The target is a DUF4248 domain-containing protein from a Bacteroidota bacterium, possibly just one domain of it. The site combines a short strand near the N-terminus with neighboring helices and loops, and the binder is a 126-residue nanobody. All structures and binding effects here come from computation, and none has been measured.

Target sequence: MAKRVLLVSKNLSTLKNEYEVSEKVMRKWLLKVPHLQVDDRDTKDYTPKEVEMIYKHLGVPGKEFEEQ

Starting nanobody: QVQLVESGGGLVQPGGSLRLSCAASGSISEYSITGWYRQAPGKQRELVAHISASGMARYADSVKGRFTISRDNAKNTVYLQMNSLKPEDTAVYYCNERQFKPIIAPGYLEEVDYSWGQGTQVTVSS

Here is the predicted structure of the unmutated complex.
């Protein structure tokens, strides 16, 4: 079965868990995504389009050795 | 089908440098992730570094500050510059690529390629 990553609304906590980094690191990475508005209070729900922008720039998160 | 060809391995003294190349044939998507992994005898394969199509890099803690991953999109080639090499860096280094495509309804990214190179030996010894 092909691996899939959903393009749905996600917040900082969800994203940092997907990338397996701290919230501090995740915020630093998000600030590098071109044209992405990053919420100062870390309470924003990023839209599916913004999540796609994040994945394009940072690479799709996931386990490198996941079995199918 | 993407084919990956590694090169640049060899024997080098501690403190030396090597540059590995991973040349890809075929189409590369905007959602690709290309990575370098290594495996020493009797050990599990481990991530060394990976880079997104846009050039965003991640590194294993053991190589931060010594290794640099970079990408030349015109050549479909990813490089690993290895500086300050140590005996514990001795391993077979493998290039890996994952590609994803967007699926509009329902919205998701689907993995469509998962490829490994044949590997290149790096030996760091006096």
């Amino acid at each position: 079965m092909a691996k899939r990553v959903l393009l749905v609304s996600k917040n900082l906590s969800t994203l940092k868990n997907e990338y397996e980094v701290s919230e501090k690191v995740m915020r630093k990475w998000l600030l590098k995504v071109p044209h992405l508005q990053v919420d100062d209070r870390d309470t924003k729900d990023y839209t599916p389009k913004e999540v796609e922008m994040i994945y394009k720039h940072l690479g799709v998160p996931g386990k490198e050795f996941e079995e199918q | 089908q993407v084919q990956l060809v590694e090169s640049g391995g060899g024997l080098v003294q501690p403190g030396g440098s090597l540059r590995l190349s991973c040349a890809a044939s075929g189409s590369i998507s905007e959602y690709s992730i290309t990575g370098w992994y290594r495996q020493a005898p009797g050990k599990q394969r481990e991530l060394v570094a990976h880079i997104s199509a846009s050039g965003m890099a991640r590194y294993a803690d053991s190589v931060k500050g010594r290794f640099t991953i970079s990408r030349d999109n015109a050549k479909n080639t990813v490089y690993l510059q290895m500086n300050s090499l140590k005996p514990e860096d001795t391993a077979v280094y493998y290039c890996n690529e994952r590609q994803f495509k967007p699926i509009i309804a329902p919205g998701y990214l689907e993995e469509v390629d998962y490829s490994w190179g044949q590997g290149t030996q790096v030996t760091v010894s006096s």

Residues are numbered sequentially along each chain, with no antibody numbering scheme. At the start, the nanobody's CDR3 pairs backbone to backbone with the target's Lys3, Val5 and Leu7, while CDR1 and CDR2 rest mainly on helices. Each mutant is compared with the template, the best design so far. Mutations are always in the nanobody, and the residues they touch belong to the target.

The first mutant is Gly107→Ile + Tyr108→Lys, in CDR3. Gly107 makes a backbone hydrogen bond to Leu7, while Tyr108 hydrogen-bonds to Arg4 and lies against it and Leu6. The predicted effect is negative. No reliable binding pose emerges, so any explanation is tentative, but a lysine beside the target's Arg4 could be repelled.

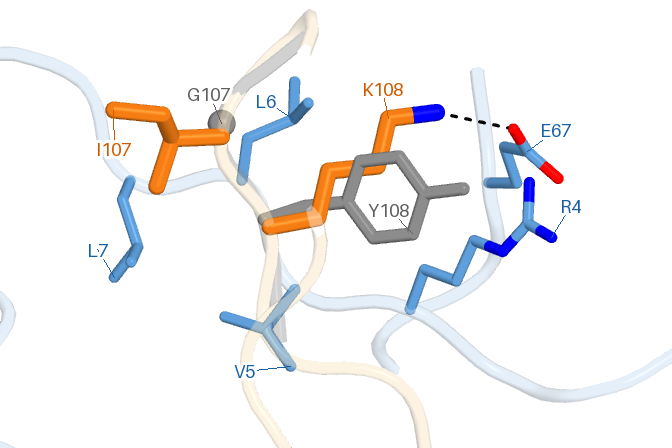
Gly107→Ile + Tyr108→Lys near the target's Arg4, Leu6 and Leu7, with old side chains in gray, new ones in orange and target residues in blue. These views use one predicted model apiece and draw its polar contacts as dashes; the text follows the consensus of the predictions, so the two can differ.

In His50→Arg + Gly107→Tyr, the CDR2 histidine has no stable contact, and the glycine offers only its backbone bond. This pair is predicted to boost binding and becomes the template. Tyr107 keeps that bond, packs against Leu7, Pro48 and Glu52, and hydrogen-bonds to Glu52. Arg50 only grazes the target, and the nanobody's Glu110 loses its salt bridge to Arg4. Filling the space beside the glycine is the likelier source of the gain.

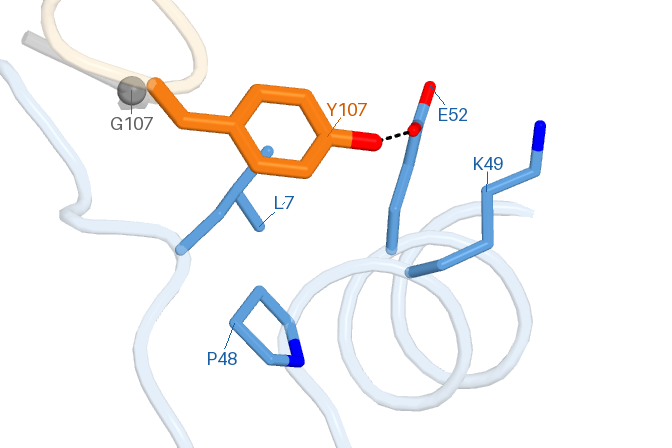
Gly107→Tyr beside the target's Leu7, Pro48, Lys49 and Glu52.

Tyr31→Phe + Tyr107→Gly changes both tyrosines that hydrogen-bond to the target's Glu52. Tyr31, in CDR1, also rests on Glu52 and Lys56. The combination is predicted to be damaging. Phe31 preserves the packing, but both bonds to Glu52 vanish and Gly107 is left with its backbone bond. The missing ring at 107 plausibly accounts for much of the loss.

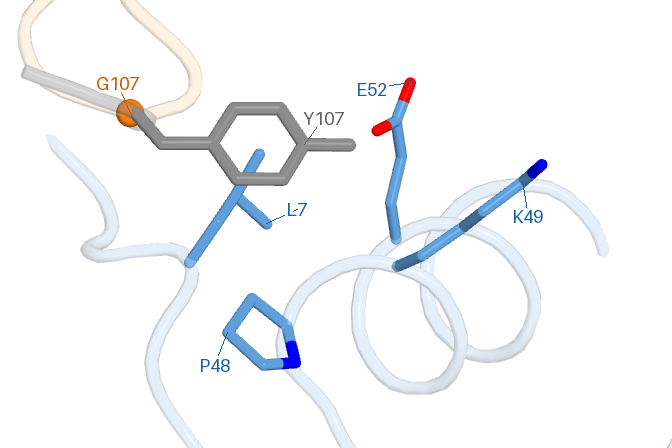
Tyr107→Gly with the target's Leu7, Pro48, Lys49 and Glu52.

Next comes Tyr107→Phe + Leu109→Phe. Tyr107 reaches Leu7, Pro48 and Glu52, while Leu109 pairs with the backbone of Val5 and nestles against Leu7 and Tyr55. The predicted effect is strongly negative. Phe107 still packs but has no hydroxyl for Glu52. Phe109 spreads onto Glu52 and Val60, and the nanobody's Tyr31 stops packing on Glu52, which suggests crowding.

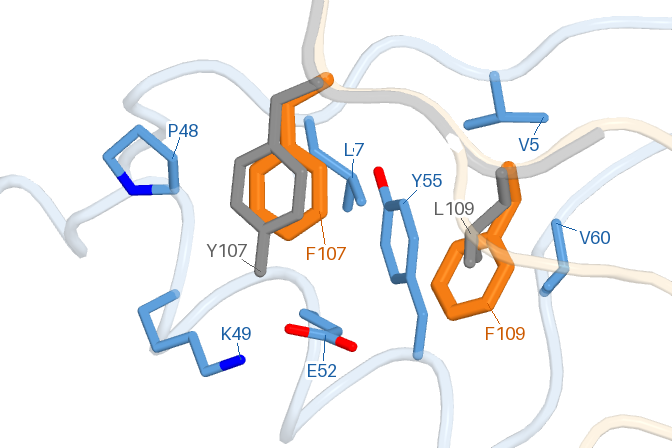
Tyr107→Phe + Leu109→Phe among the target's Val5, Leu7, Glu52, Tyr55 and Val60.

Tyr31→Arg + Arg50→Ser replaces the ring on Glu52 and Lys56, along with an arginine that brushes Val60 and Gly62. These mutations are predicted to diminish binding. Neither new residue holds a contact, and the pose shifts: the nanobody gains some contacts elsewhere, but its Glu30 loses a salt bridge to Lys56. An arginine may be a poor substitute for a flat ring beside that positive lysine.

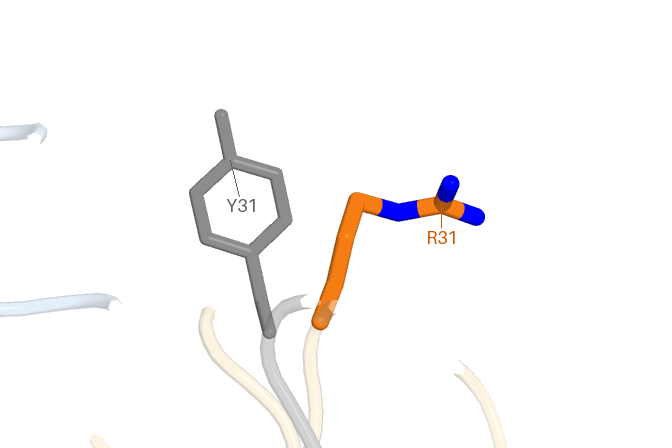
Tyr31→Arg, with the old binder laid onto the new pose and no target residue near enough to draw.

Tyr31→Phe + Met56→Phe pairs removal of the hydroxyl that bonds to Glu52 with a change in CDR2, where Met56 touches Trp29, Lys32, His57 and Leu58. The mutant is predicted to be advantageous and takes over as the template. Phe31 still lies on Glu52 and Lys56, and Phe56 settles on just Trp29 and Leu58. A rigid ring may suit that hydrophobic patch better than flexible methionine, though the two mutations cannot be separated. The hydroxyl at 31 appears dispensable.

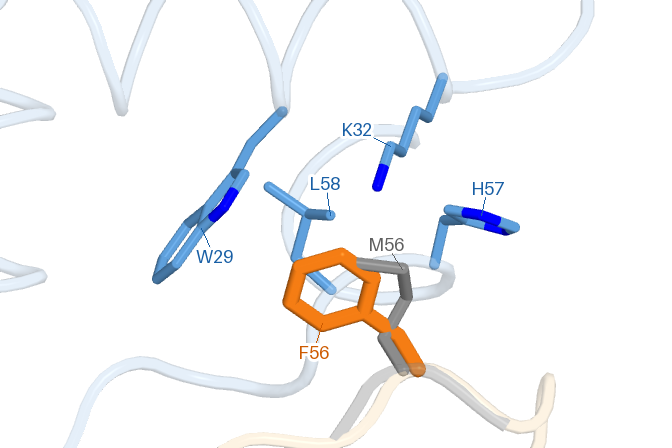
Met56→Phe near the target's Trp29, Lys32, His57 and Leu58.

In Pro102→Ser + Tyr107→Ile, the CDR3 proline only skims Glu52, whereas the tyrosine bonds to it and covers Leu7 and Pro48. The pair is predicted to diminish binding sharply. Ile107 reaches only Leu7, so hydrophobicity alone seems insufficient here. Ser102 makes the same faint contact, but losing proline may loosen the loop.

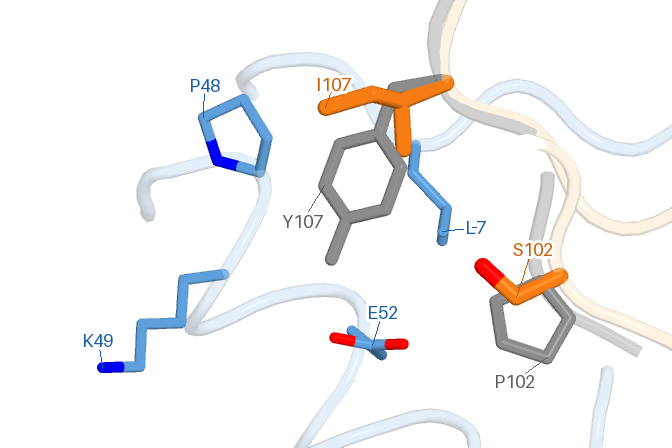
Pro102→Ser + Tyr107→Ile near the target's Leu7, Pro48 and Glu52.

Arg50→Lys + Phe56→Tyr alters a light contact with Val60 and the ring on Trp29 and Leu58. The predicted effect is negative. Lys50 gains a salt bridge to Glu64, but Tyr56 leaves Trp29 for Lys32 and His57, keeping Leu58. The nanobody's Arg58 also loses its hydrogen bond to the Tyr19 backbone, and Tyr107 no longer packs on Glu52. The added hydroxyl may draw the ring toward more polar neighbors.

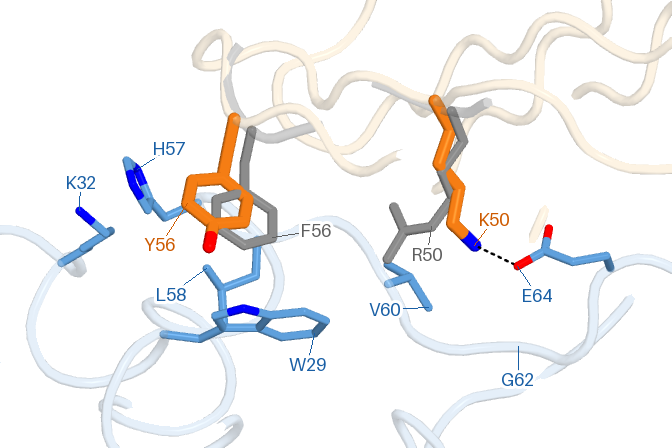
Arg50→Lys + Phe56→Tyr with the target's Trp29, Lys32, His57, Leu58 and Glu64.

Phe56→Ile + Tyr59→Phe changes the same ring, plus a CDR2 tyrosine with no lasting target contact. This is predicted to be damaging. Ile56 touches His57 and Leu58 but misses Trp29, while Phe59 stays uninvolved. Losing the aromatic contact with tryptophan is a plausible cause.

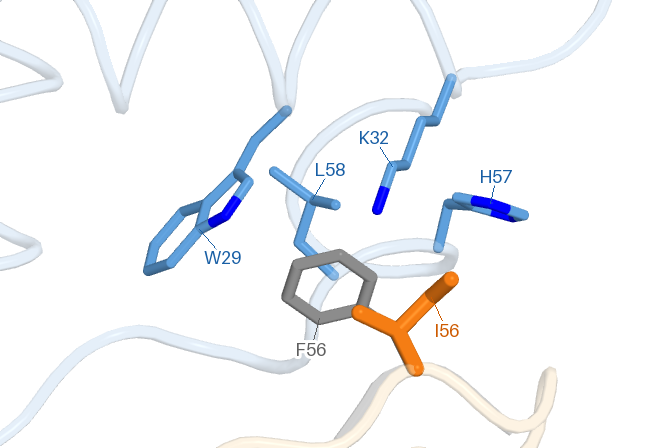
Phe56→Ile beside the target's Trp29, Lys32, His57 and Leu58.

With Ser54→Asn + Phe100→Asn, the residues replaced are a CDR2 serine that hydrogen-bonds to both the backbone and side chain of His57, and a CDR3 ring on Val60. The mutant is predicted to be severely damaging. Both asparagines still touch those partners, but the bonds to His57 are gone, as is Tyr107's packing on Glu52, and new contacts elsewhere do not compensate. Serine's short reach probably fits His57 better, and a polar amide makes a poor partner for valine.

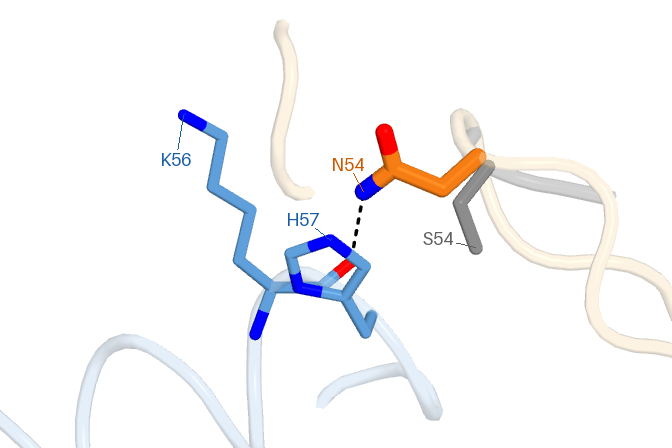
Ser54→Asn next to the target's Lys56 and His57.

Phe56→Leu + Arg58→Thr changes two CDR2 residues that lean on Trp29. Phe56 also touches Leu58, and Arg58 bonds to the Tyr19 backbone. For this pair, the predicted effect is negative. Leu56 keeps the same partners and Thr58 still meets Trp29, but the Tyr19 bond disappears, along with Ser54's bond to the His57 side chain. The lost bonds or the smaller side chains could be responsible.

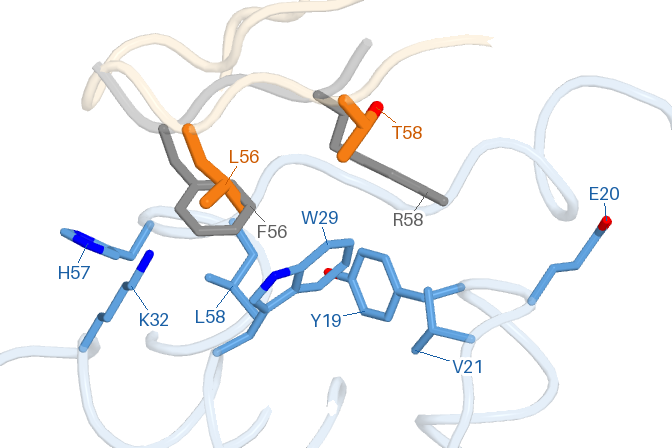
Phe56→Leu + Arg58→Thr around the target's Tyr19, Trp29 and Leu58.

Ser54→Arg + Leu109→Phe replaces the serine bonded to His57 and the leucine against Leu7 and Tyr55. Together they are predicted to diminish binding. Arg54 gives up the hydrogen bonds and puts a positive charge near the target's Lys56. Phe109 again extends to Glu52 and Val60, and again the ring at nanobody position 31 loses its packing on Glu52. Repulsion and crowding may both contribute.

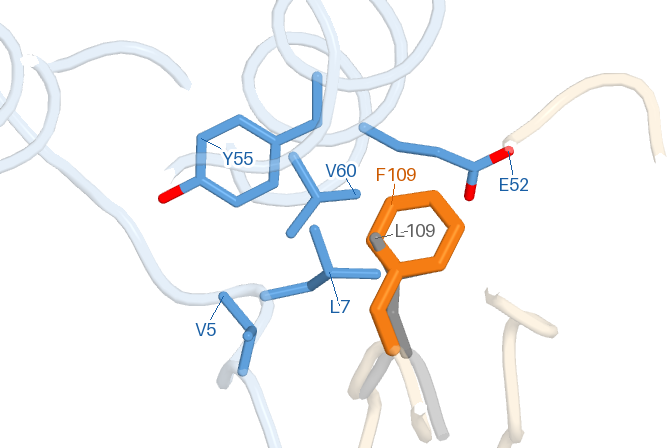
Leu109→Phe among the target's Val5, Leu7, Glu52, Tyr55 and Val60.

Tyr108→Ser + Glu111→Leu lies along the paired stretch of CDR3. Tyr108 bonds to Arg4 and covers it and Leu6, while Glu111 packs on Lys3 and pairs with its backbone. The predicted effect is positive, making this the new template. Leu111 retains the Lys3 contacts and adds Phe65, a natural partner for leucine. Ser108 touches only Leu6, but the nanobody's Ile103 and Glu110 now pack on Arg4, and Pro106 on Leu6. The smaller residue may let the loop settle closer, though either mutation could drive the gain.

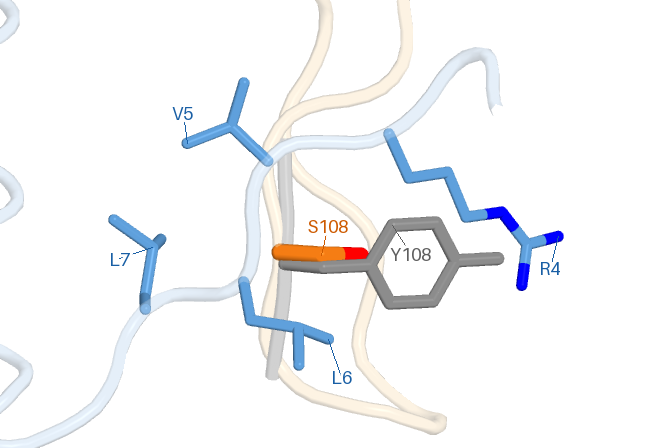
Tyr108→Ser along the target's Arg4, Val5, Leu6 and Leu7.

In Ala57→Pro + Phe100→Trp, the CDR2 alanine has no regular contact, and Phe100 now rests on Val60 and Phe65. The pair is predicted to be tolerated, with no clear gain, so the template stays. Pro57 remains off the target, and Trp100 keeps Val60 while trading Phe65 for Lys3 and Val5, apparently an even exchange.

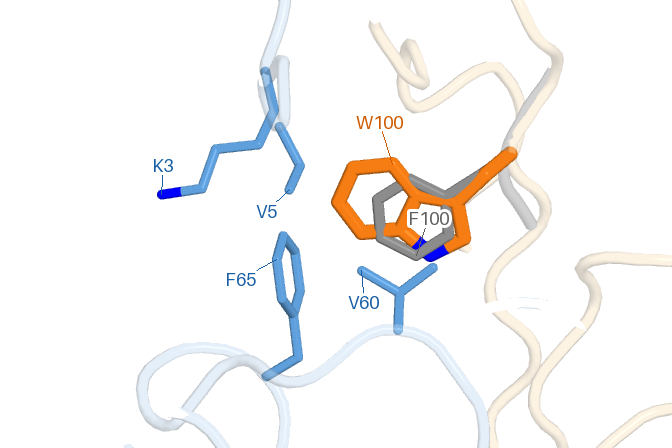
Phe100→Trp near the target's Lys3, Val5, Val60 and Phe65.

Phe100→Trp + Ala105→Asn combines the same ring swap with a change at a CDR3 alanine that just reaches Arg4. The predicted effect is neutral, and neither mutation is kept. Trp100 packs only on Val60 this time, and Asn105 has no stable partner. The faint contact at 105 seems to matter little.

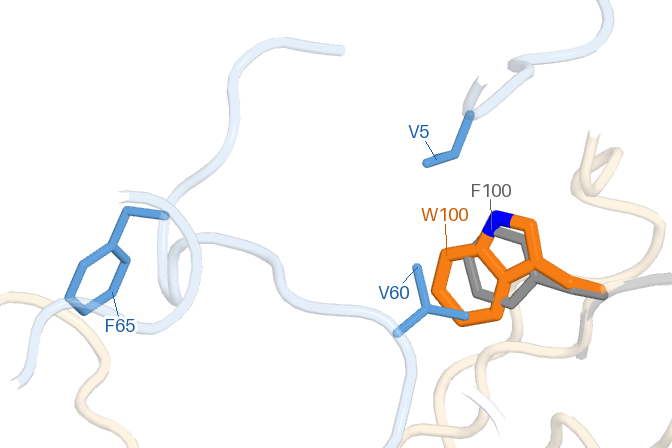
Phe100→Trp with the target's Val5, Val60 and Phe65.

Tyr107→Asp + Leu111→Met replaces the ring spanning Leu7, Pro48 and Glu52 and the leucine on Lys3 and Phe65. This mutant is predicted to be damaging. Met111 keeps leucine's contacts, whereas Asp107 holds only Leu7. Aspartate is the likelier cause, being too short to cover the patch and carrying the same charge as the target's Glu52.

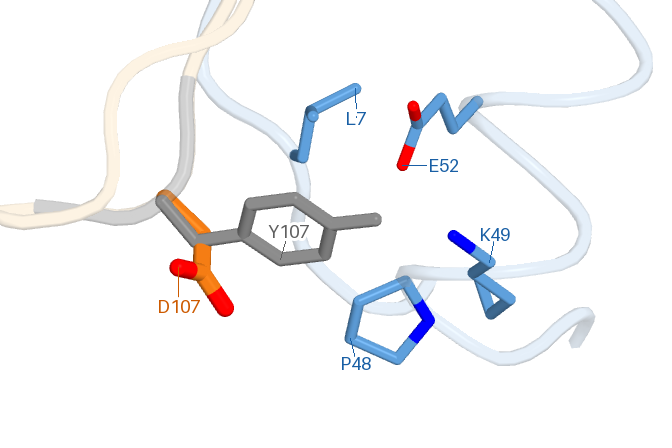
Tyr107→Asp beside the target's Leu7, Pro48, Lys49 and Glu52.

Glu30→Asp + Phe100→Trp shortens the CDR1 acid that forms a salt bridge with Lys56 and enlarges the ring on Val60 and Phe65. Predicted binding is essentially unchanged, and the template stands. Asp30 preserves the bridge, suggesting that either acid can serve, and Trp100 touches Val5, Val60 and Phe65.

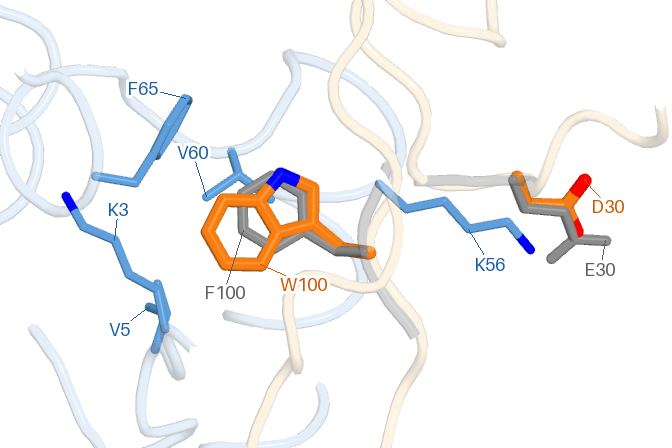
Glu30→Asp + Phe100→Trp with the target's Val5, Lys56, Val60 and Phe65.

Phe100→Trp + Val112→Ile changes that ring alongside a CDR3 valine with no consistent target contact. These mutations are predicted to be tolerated, without displacing the template. Trp100 lies on Val5 and Val60, and Ile112 stays clear. Tryptophan's partners vary between mutants but always include Val60, so the extra bulk seems to fit without adding much.

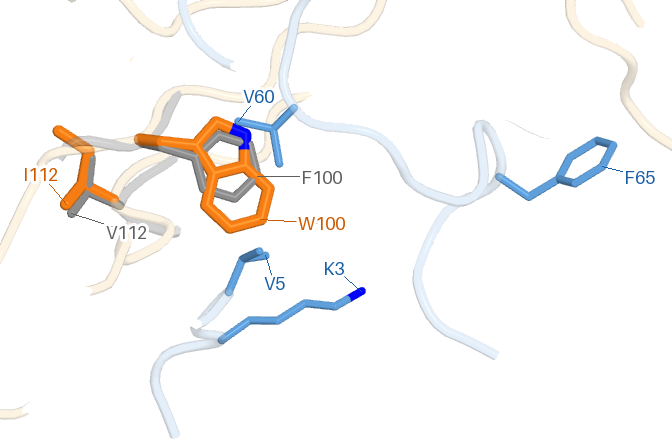
Phe100→Trp among the target's Lys3, Val5, Val60 and Phe65.

Ser52→Glu + Tyr107→Phe removes two hydroxyls: the CDR2 serine's, bonded to the His57 backbone, and the tyrosine's, bonded to the target's Glu52. The mutant is predicted to diminish binding. The new glutamate lies on Leu58 and Gly59 without that bond, and Ser54 loses its hold on the His57 side chain. Phe107 keeps its packing and adds Lys49, but cannot hydrogen-bond to the target's Glu52. The lost polar contacts probably outweigh the added packing.

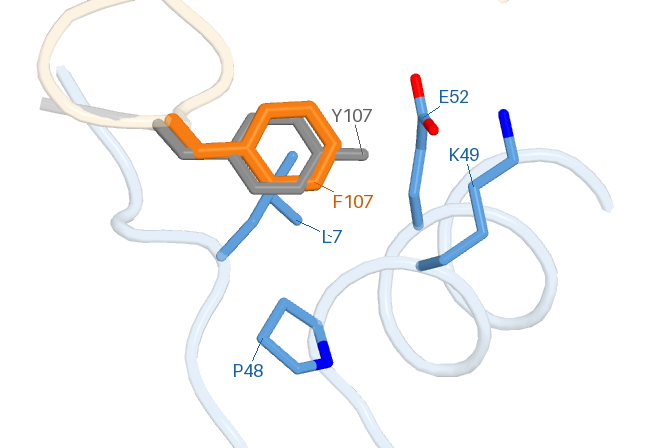
Tyr107→Phe near the target's Leu7, Pro48, Lys49 and Glu52.

The best design overall carries Tyr31→Phe + His50→Arg + Met56→Phe + Gly107→Tyr + Tyr108→Ser + Glu111→Leu. It is predicted to bind far better than the starting nanobody, and its interface is modelled with confidence. In this model, Arg50 also forms a salt bridge with the target's Glu66.

Final nanobody: QVQLVESGGGLVQPGGSLRLSCAASGSISEFSITGWYRQAPGKQRELVARISASGFARYADSVKGRFTISRDNAKNTVYLQMNSLKPEDTAVYYCNERQFKPIIAPYSLELVDYSWGQGTQVTVSS

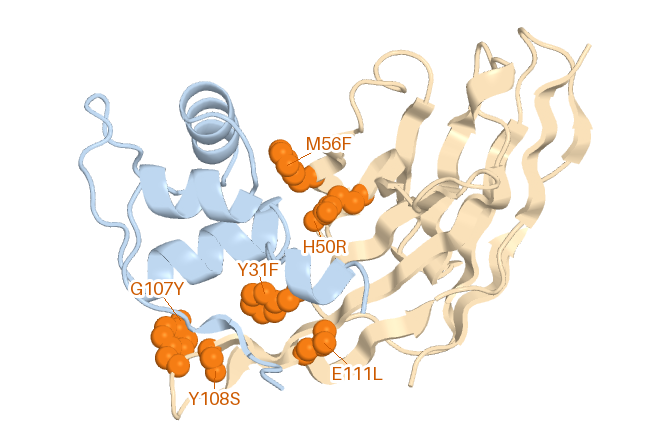
The whole final complex, with the target in pale blue, the binder in pale orange and side chains that differ from the start as orange spheres.

Since every mutant changes two residues, the lessons for single positions are inferences. In CDR3, the predictions favor backbone pairing with the target's Lys3, Val5 and Leu7, and a tyrosine at nanobody position 107 to cover Leu7 and Pro48 and bond to Glu52. Around it, they favor a small serine at 108, leucine at 109 against Tyr55, a hydrophobic residue at 111 against Phe65, and phenylalanine or tryptophan at 100 over Val60.

In CDR1 and CDR2, they favor an acid at 30 for the target's Lys56, an aromatic ring at 31, serines at 52 and 54 for His57, phenylalanine at 56 on Trp29 and Leu58, and arginine at 58 reaching the Tyr19 backbone. Arginine at 50 is retained, though its contacts vary. The predictions argue against new positive charges near the target's Arg4 or Lys56, a bulky ring at 109, longer side chains in place of the serines at 52 and 54, and giving up either the ring or the hydroxyl of Tyr107.